Scientist: An arginine near the target's C-terminus sits beside an exposed strand, within reach of a binder aspartate. The target is a ThuA domain-containing protein from Actinomycetes: MARGPPTPIPQEFGRVLDAFLARGGSLLATHSATIAFPQLANWRSTVGAAWDHGRTFHPPIGTSLIRRTDIEHPITTGLVDFEVHDERYTDLELLDGVDVETLYVHDEGGDTQPLVWARTAGSSRIVYNALGHDTRSYESPGHVELLRRIVLWLRHRI

The starting design is a 66-residue minibinder: QLSAAVRAFFRLFSRLGLLPLDEDVEPESVEEFDNVAYVHGDTDDDSGRRKVVVADDDGNSIEFSQ

A model of the two together, with the target as the first chain:
């Protein structure tokens, strides 16, 4: 049992998030993090999207091509398409009024579906990565290289 | 107890030398988050409720439950 304070409630996360971003903190949100805290508007705005239980889904877990977009961004300079064994979130609703740069997508049902995107808020840098269901996702060399680049960007090294 | 997905995430970051995190890092305090935060979704084993695990560059982590 932890000796520190008790596990915080969702409202506390919202307050901590606001304070963190206000002081220039940067953030990576991964996979099912977008499903958590549907009641927190600041979380949805930070990520740039939310899971909509009546709409958002994923095909059965499997190996698929994850395609690099044409967006010029420090994270994806020199990167290529890659394959990954994972859940590919589909019909994530990107929020109006939150500008993101979509870095990687997959194609499902004739539509291009965003999976990885970056945004800024003041000096804060934010990335959402929808990949990461289990260990097999991280056996993809392309996914691992992407994560390395994401961390460098979040740390302002690139 | 962290799920396999969350453990895989942190183990990768440790293996790459990107974070000093260990898969056994326990929650401490929200006041310790600084500079960069890494947030992953999880499900509480006992209640089935969703939670997130948040880690920082210094290897501290905390959980927030729905």
């Amino acid at each position: 049992m932890a000796r520190g304070p008790p596990t915080p409630i969702p409202q506390e996360f919202g307050r901590v998030l606001d304070a963190f971003l206000a002081r220039g903190g940067s953030l990576l949100a991964t996979h099912s993090a977008t499903i958590a805290f549907p009641q927190l508007a600041n979380w949805r705005s930070t990520v740039g999207a939310a899971w909509d239980h009546g709409r958002t889904f994923h095909p059965p877990i499997g190996t698929s091509l994850i395609r690099r977009t044409d967006i010029e961004h420090p994270i994806t300079t020199g990167l290529v398409d890659f394959e990954v064994h994972d859940e590919r979130y589909t019909d994530l609703e990107l929020l109006d009024g939150v500008d993101v740069e979509t870095l990687y997508v997959h194609d499902e049902g004739g539509d291009t579906q965003p999976l990885v995107w970056a945004r800024t808020a003041g000096s804060s840098r934010i990335v959402y990565n929808a990949l990461g269901h289990d260990t097999r996702s991280y056996e993809s060399p392309g996914h691992v290289e992407l994560l390395r680049r994401i961390v460098l960007w979040l740390r302002h090294r690139i | 107890q962290l799920s396999a997905a969350v453990r895989a995430f942190f183990r990768l970051f440790s293996r790459l030398g990107l974070l000093p995190l260990d898969e056994d890092v326990e929650p401490e305090s929200v006041e310790e988050f600084d500079n960069v935060a890494y947030v992953h979704g999880d499900t509480d084993d006992d209640s089935g409720r969703r939670k997130v695990v948040v880690a920082d560059d210094d290897g501290n982590s905390i959980e927030f439950s729905q």

How do they meet?

Colleague: That arginine is R155. The binder's first strand pairs with target S26, L28 and T30, while its helix lies against Y138, V144 and V151. All structures and binding effects here are computed predictions, not measurements.

Scientist: Each round mutates the baseline, the best binder so far. What does L18→M + F64→A do?

Colleague: Predicted affinity decreases sharply, and no reliable pose emerges. Loop residue L18 lay against target R148 and V151, and F64, on the third strand, against target E12, F13 and F37. Losing that ring plausibly leaves a hole, though methionine may contribute.

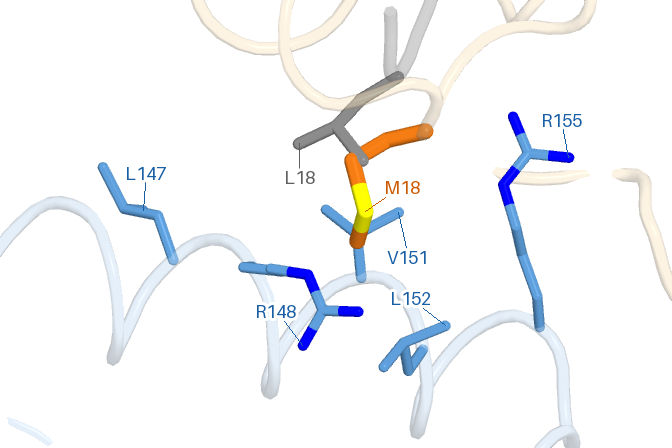
L18→M near target R148, V151 and R155, with the old side chain gray, the new orange and target residues blue. Only one of the repeated predictions is pictured each time, with dashes for its possible hydrogen bonds; the text follows the consensus of the predictions, so the two can differ.

Scientist: And P27→V + H40→D + S65→V?

Colleague: Predicted affinity decreases steeply, leaving the pose uncertain. Binder P27 had no steady contact and S65 only grazed the target, but H40 touched target T30 and hydrogen-bonded to G132's backbone. A shorter, charged aspartate may suit that spot poorly.

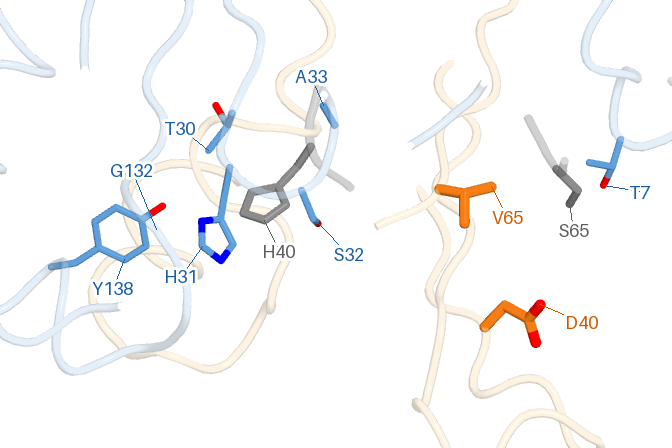
H40→D + S65→V overlaid on the earlier pose, near target T7, T30 and G132.

Scientist: What about L19→F + N35→I + R50→L?

Colleague: There is a large decrease in predicted affinity, with no dependable placement. Binder L19 brushed target R155, N35 paired with S26's backbone, and R50 rested on I35. All three become more hydrophobic, but no single cause stands out.

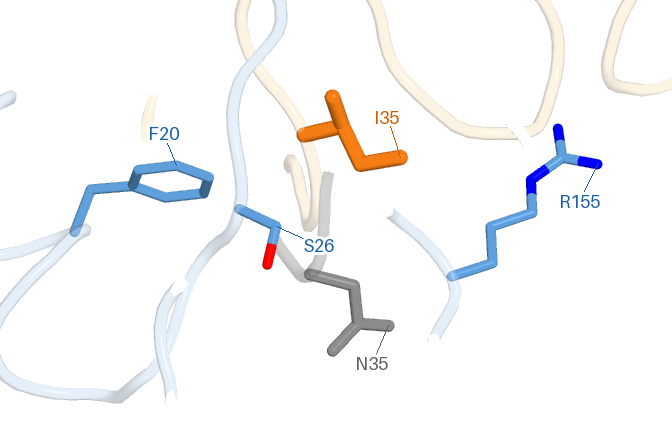
N35→I overlaid on the earlier pose, near target F20, S26 and R155.

Scientist: L12→Q + V39→D?

Colleague: Predicted affinity decreases greatly, and the pose is unresolved. Helix residue L12 covered target Y138 and V144, while V39, on the paired strand, nestled against target L27 and W43. Burying polar groups against these largely nonpolar surfaces is probably costly.

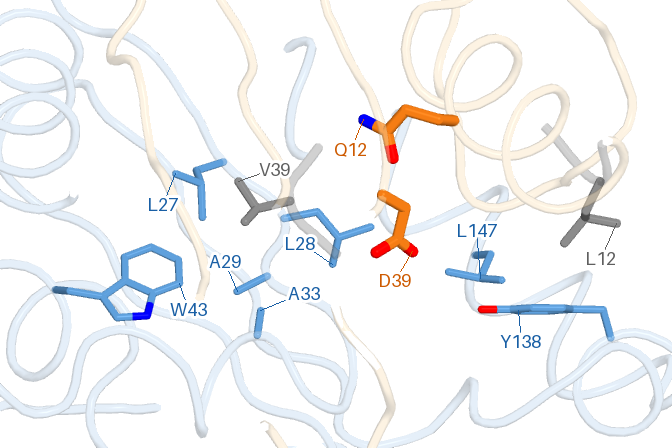
L12→Q + V39→D overlaid on the earlier pose, near target L27, W43 and Y138.

Scientist: How does G41→F + R50→W fare?

Colleague: Predicted affinity decreases heavily, without a trustworthy pose. Binder G41 made a backbone hydrogen bond to target S32, and R50 met target I35. Two large rings may not fit there.

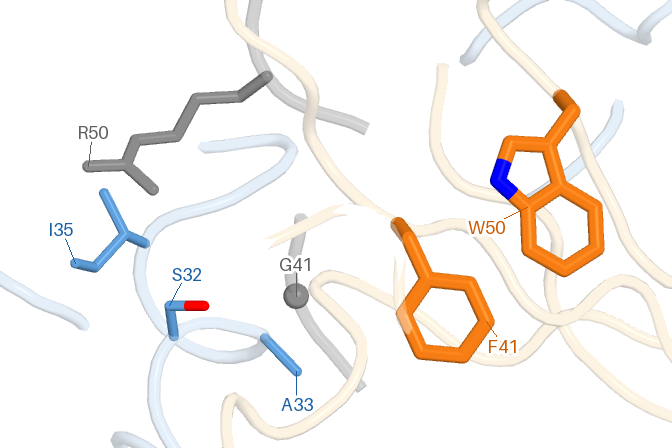
G41→F + R50→W overlaid on the earlier pose, near target S32, A33 and I35.

Scientist: And F33→D + H40→E?

Colleague: Predicted affinity decreases, and the placement is uncertain. Binder F33 had no steady contact, while H40, beside target T30 and G132, again becomes an acid. That hints at trouble with negative charge there, though neither acid appears alone.

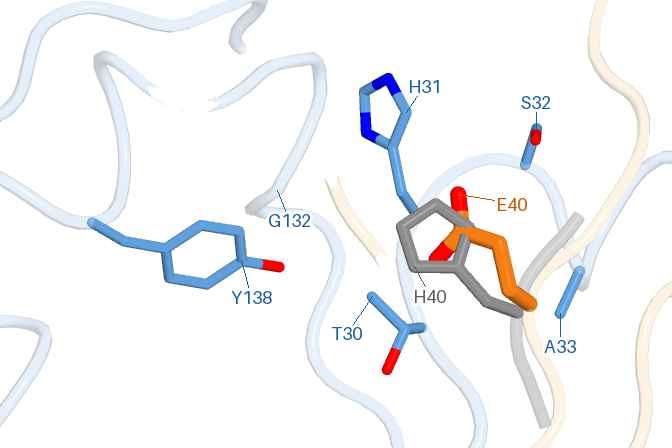
H40→E near target T30, H31 and G132.

Scientist: L18→Y + I62→G?

Colleague: The decrease in predicted affinity is large, with no convincing pose. Tyrosine adds a hydroxyl where leucine met target R148 and V151. Binder I62 had no lasting target contact, but glycine could loosen its strand.

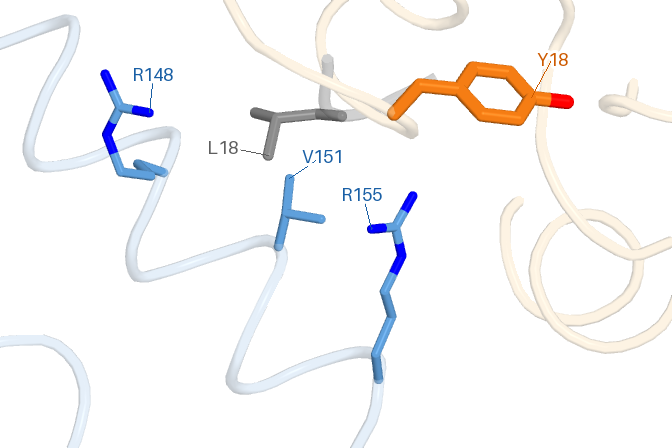
L18→Y overlaid on the earlier pose, near target R148, V151 and R155.

Scientist: What comes of V30→F + V36→L?

Colleague: Predicted affinity decreases. The new loop phenylalanine reaches target F13, V16 and F20, and leucine keeps valine's partners, target S26, L154 and R155. Binder Q40's future is not at issue in these positions, but H40 gains a hydrogen bond to target T30 and Q66 leaves target F37. The contacts do not clearly explain the loss.

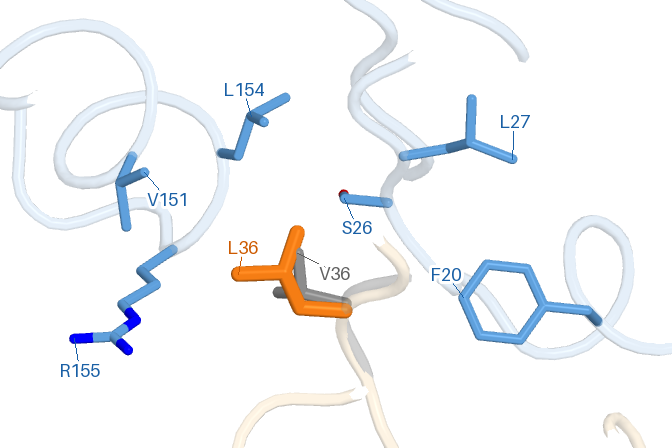
V36→L near target S26, L154 and R155.

Scientist: D34→H + S65→P?

Colleague: Predicted affinity increases, and both mutations enter the baseline. Histidine skims target F20, where aspartate had no steady contact. Proline rests on target T7 and P8, whereas serine only grazed I9, P10 and F37. Binder F33 now settles against target V16 and F20, and Q66 hydrogen-bonds to F37's backbone, although H40 loses its bond to G132. The added nonpolar contact may explain the gain.

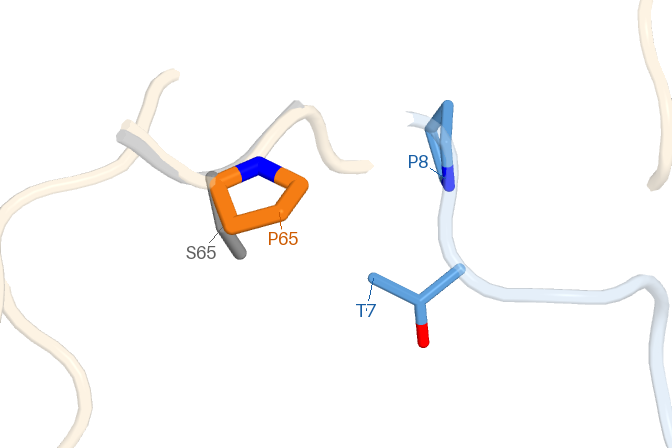
S65→P beside target T7 and P8.

Scientist: What does L19→W + E28→S give?

Colleague: A decrease in predicted affinity. These loop positions lose their faint contacts with target R155 and P5. Binder L18 and V54 gain contacts, but R50 and Q66 stop resting on target I35 and F37, which may matter more.

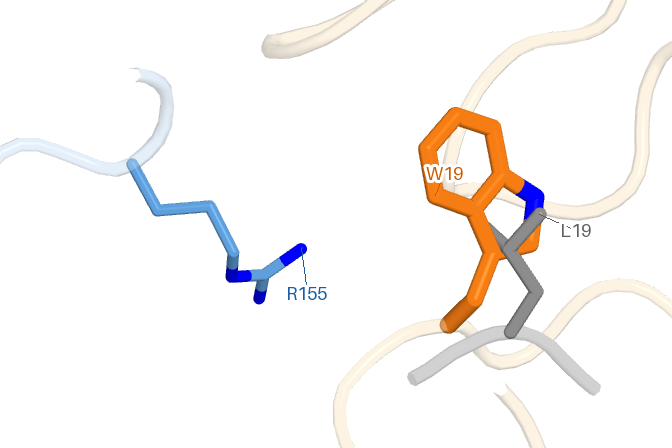
L19→W near target R155.

Scientist: A37→P + I62→Y?

Colleague: Predicted affinity decreases sharply, and no pose is credible. Binder I62 only brushed target P8, but A37 touched F20 and paired with the backbones of S26 and L28. Proline lacks an amide hydrogen, so it probably disrupts that pairing.

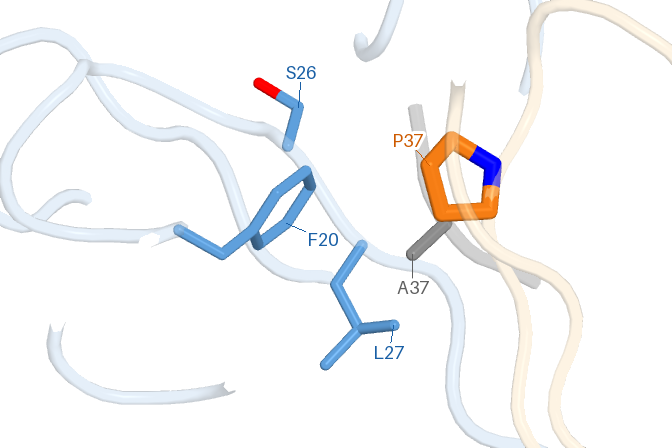
A37→P near target F20, S26 and L27.

Scientist: And A4→E + A5→S + N35→D?

Colleague: Predicted affinity increases, so the baseline takes all three. Both helix alanines made only glancing contacts. Now serine hydrogen-bonds to the backbone of target H133, and glutamate lies against target D134 despite their like charges. Aspartate keeps the backbone pairing with target S26, and binder A8 also reaches D134. A better-seated helix is plausible, but no mutation earns the credit alone.

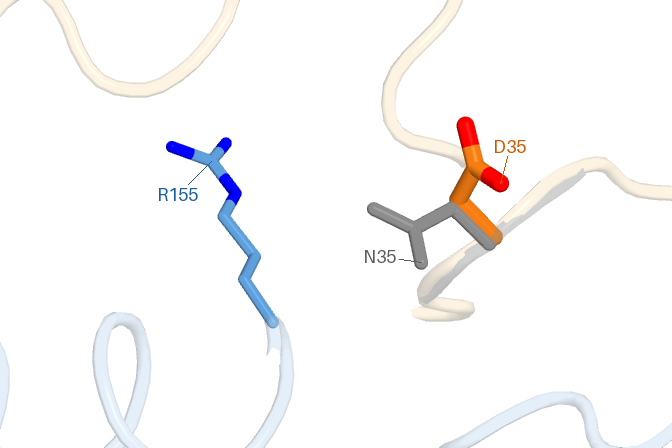
N35→D near target R155.

Scientist: E4→D + D57→N?

Colleague: Predicted affinity decreases markedly. The shorter acid leaves target D134 and just grazes T135. Asparagine still touches target R155 but cannot keep the salt bridge, and binder L18 and Y38 lose their hydrogen bonds to that arginine. The charge pair may organize this whole cluster.

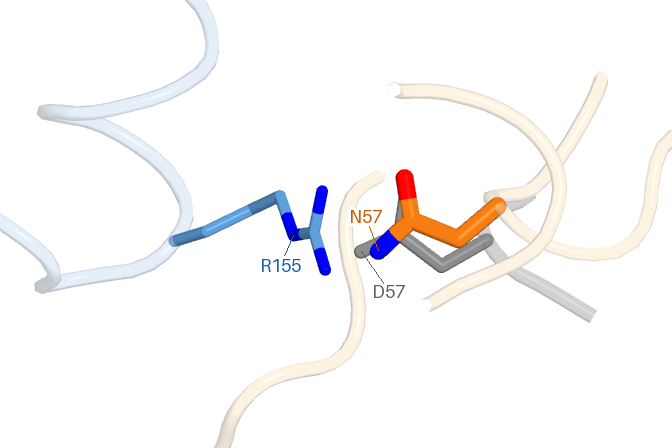
D57→N beside target R155.

Scientist: F64→Y + P65→Y?

Colleague: Predicted affinity is essentially unchanged, and the baseline stays. Y64 keeps target P8, F13 and F37 but gives up E12 and V16, while Y65 keeps only T7. Retaining an aromatic ring at 64 may be enough.

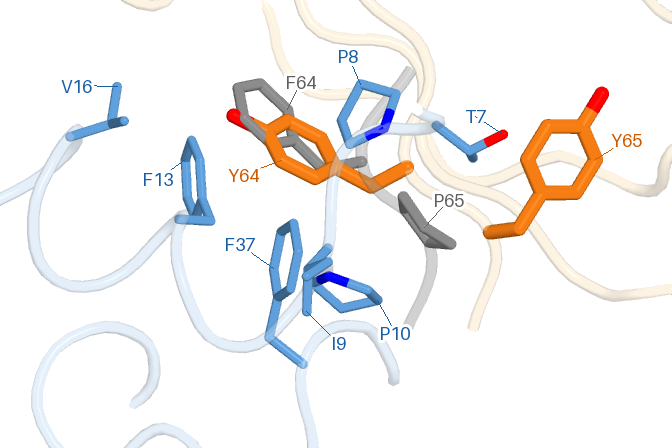
F64→Y + P65→Y near target T7, P8, F13 and F37.

Scientist: What about L18→F + H40→Q?

Colleague: Predicted affinity increases, and this becomes the baseline. Phenylalanine covers target R148 as well as V151, where leucine now reached only V151, and keeps the backbone bond to R155. Glutamine trades histidine's contact with target H31 for a hydrogen bond to T30. Binder F9 loses T30. A hydroxyl-free ring and a neutral amide seem to suit these spots, though their effects cannot be separated.

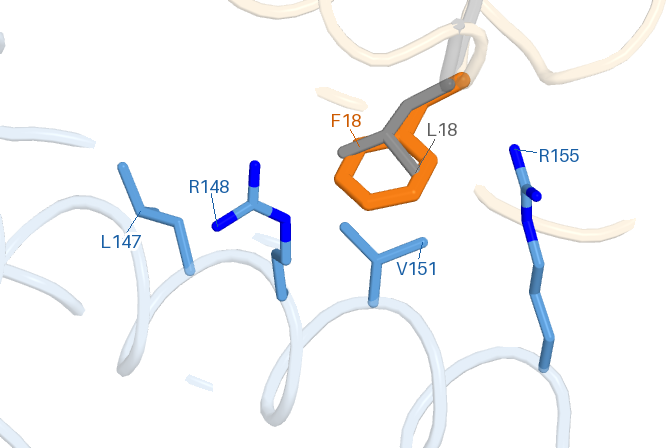
L18→F near target R148, V151 and R155.

Scientist: And E4→A + G41→V + P65→S?

Colleague: Predicted affinity decreases substantially. Alanine loses target D134, and serine only skims P8, where proline sat firmly. Valine touches target S32, A33, I35 and A36, more than glycine did, yet binder R11, V52 and F64 lose contacts with target T135, F13 and E12. Bulk at 41 may wedge the partners apart, although the two reversions could also be responsible.

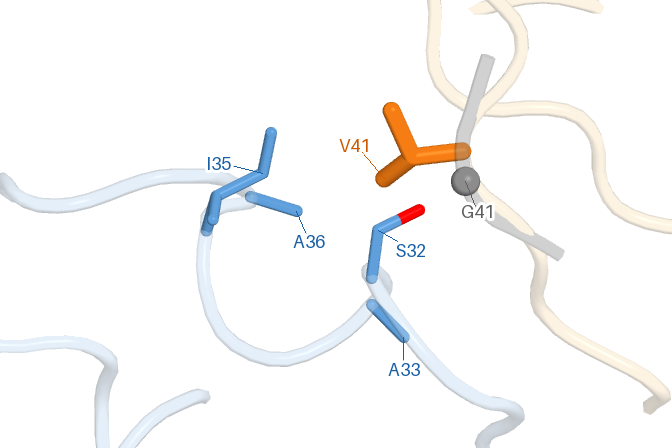
G41→V near target S32, A33, I35 and A36.

Scientist: Which design comes out best overall?

Colleague: The one carrying A4→E + A5→S + L18→F + D34→H + N35→D + H40→Q + S65→P. Its modelled interface is confident, and its predicted affinity is far above the start's. Its sequence is: QLSESVRAFFRLFSRLGFLPLDEDVEPESVEEFHDVAYVQGDTDDDSGRRKVVVADDDGNSIEFPQ

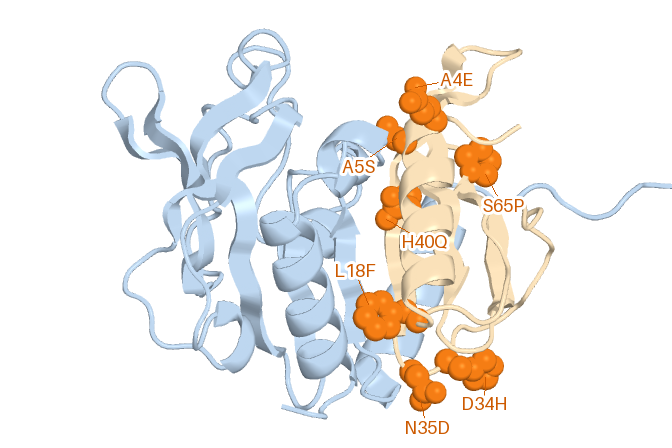
The final complex, with the target pale blue, the binder pale orange and side chains that differ from the start as orange spheres.

Scientist: So what does this target want?

Colleague: The predictions favor unbroken backbone pairing from binder positions 35, 37 and 39 to target S26, L28 and T30. They favor nonpolar side chains at 12, 18 and 39, facing target Y138, V151 and W43, an aromatic at 64 against target F13 and F37, and aspartate at 57 for target R155. Glutamate at 4, serine at 5, neutral glutamine at 40 and proline at 65 accompany the gains.

They disfavor proline in the paired strand, acids at 39 or 40, and bulk at 41. Since every round combines mutations, these preferences remain inferences.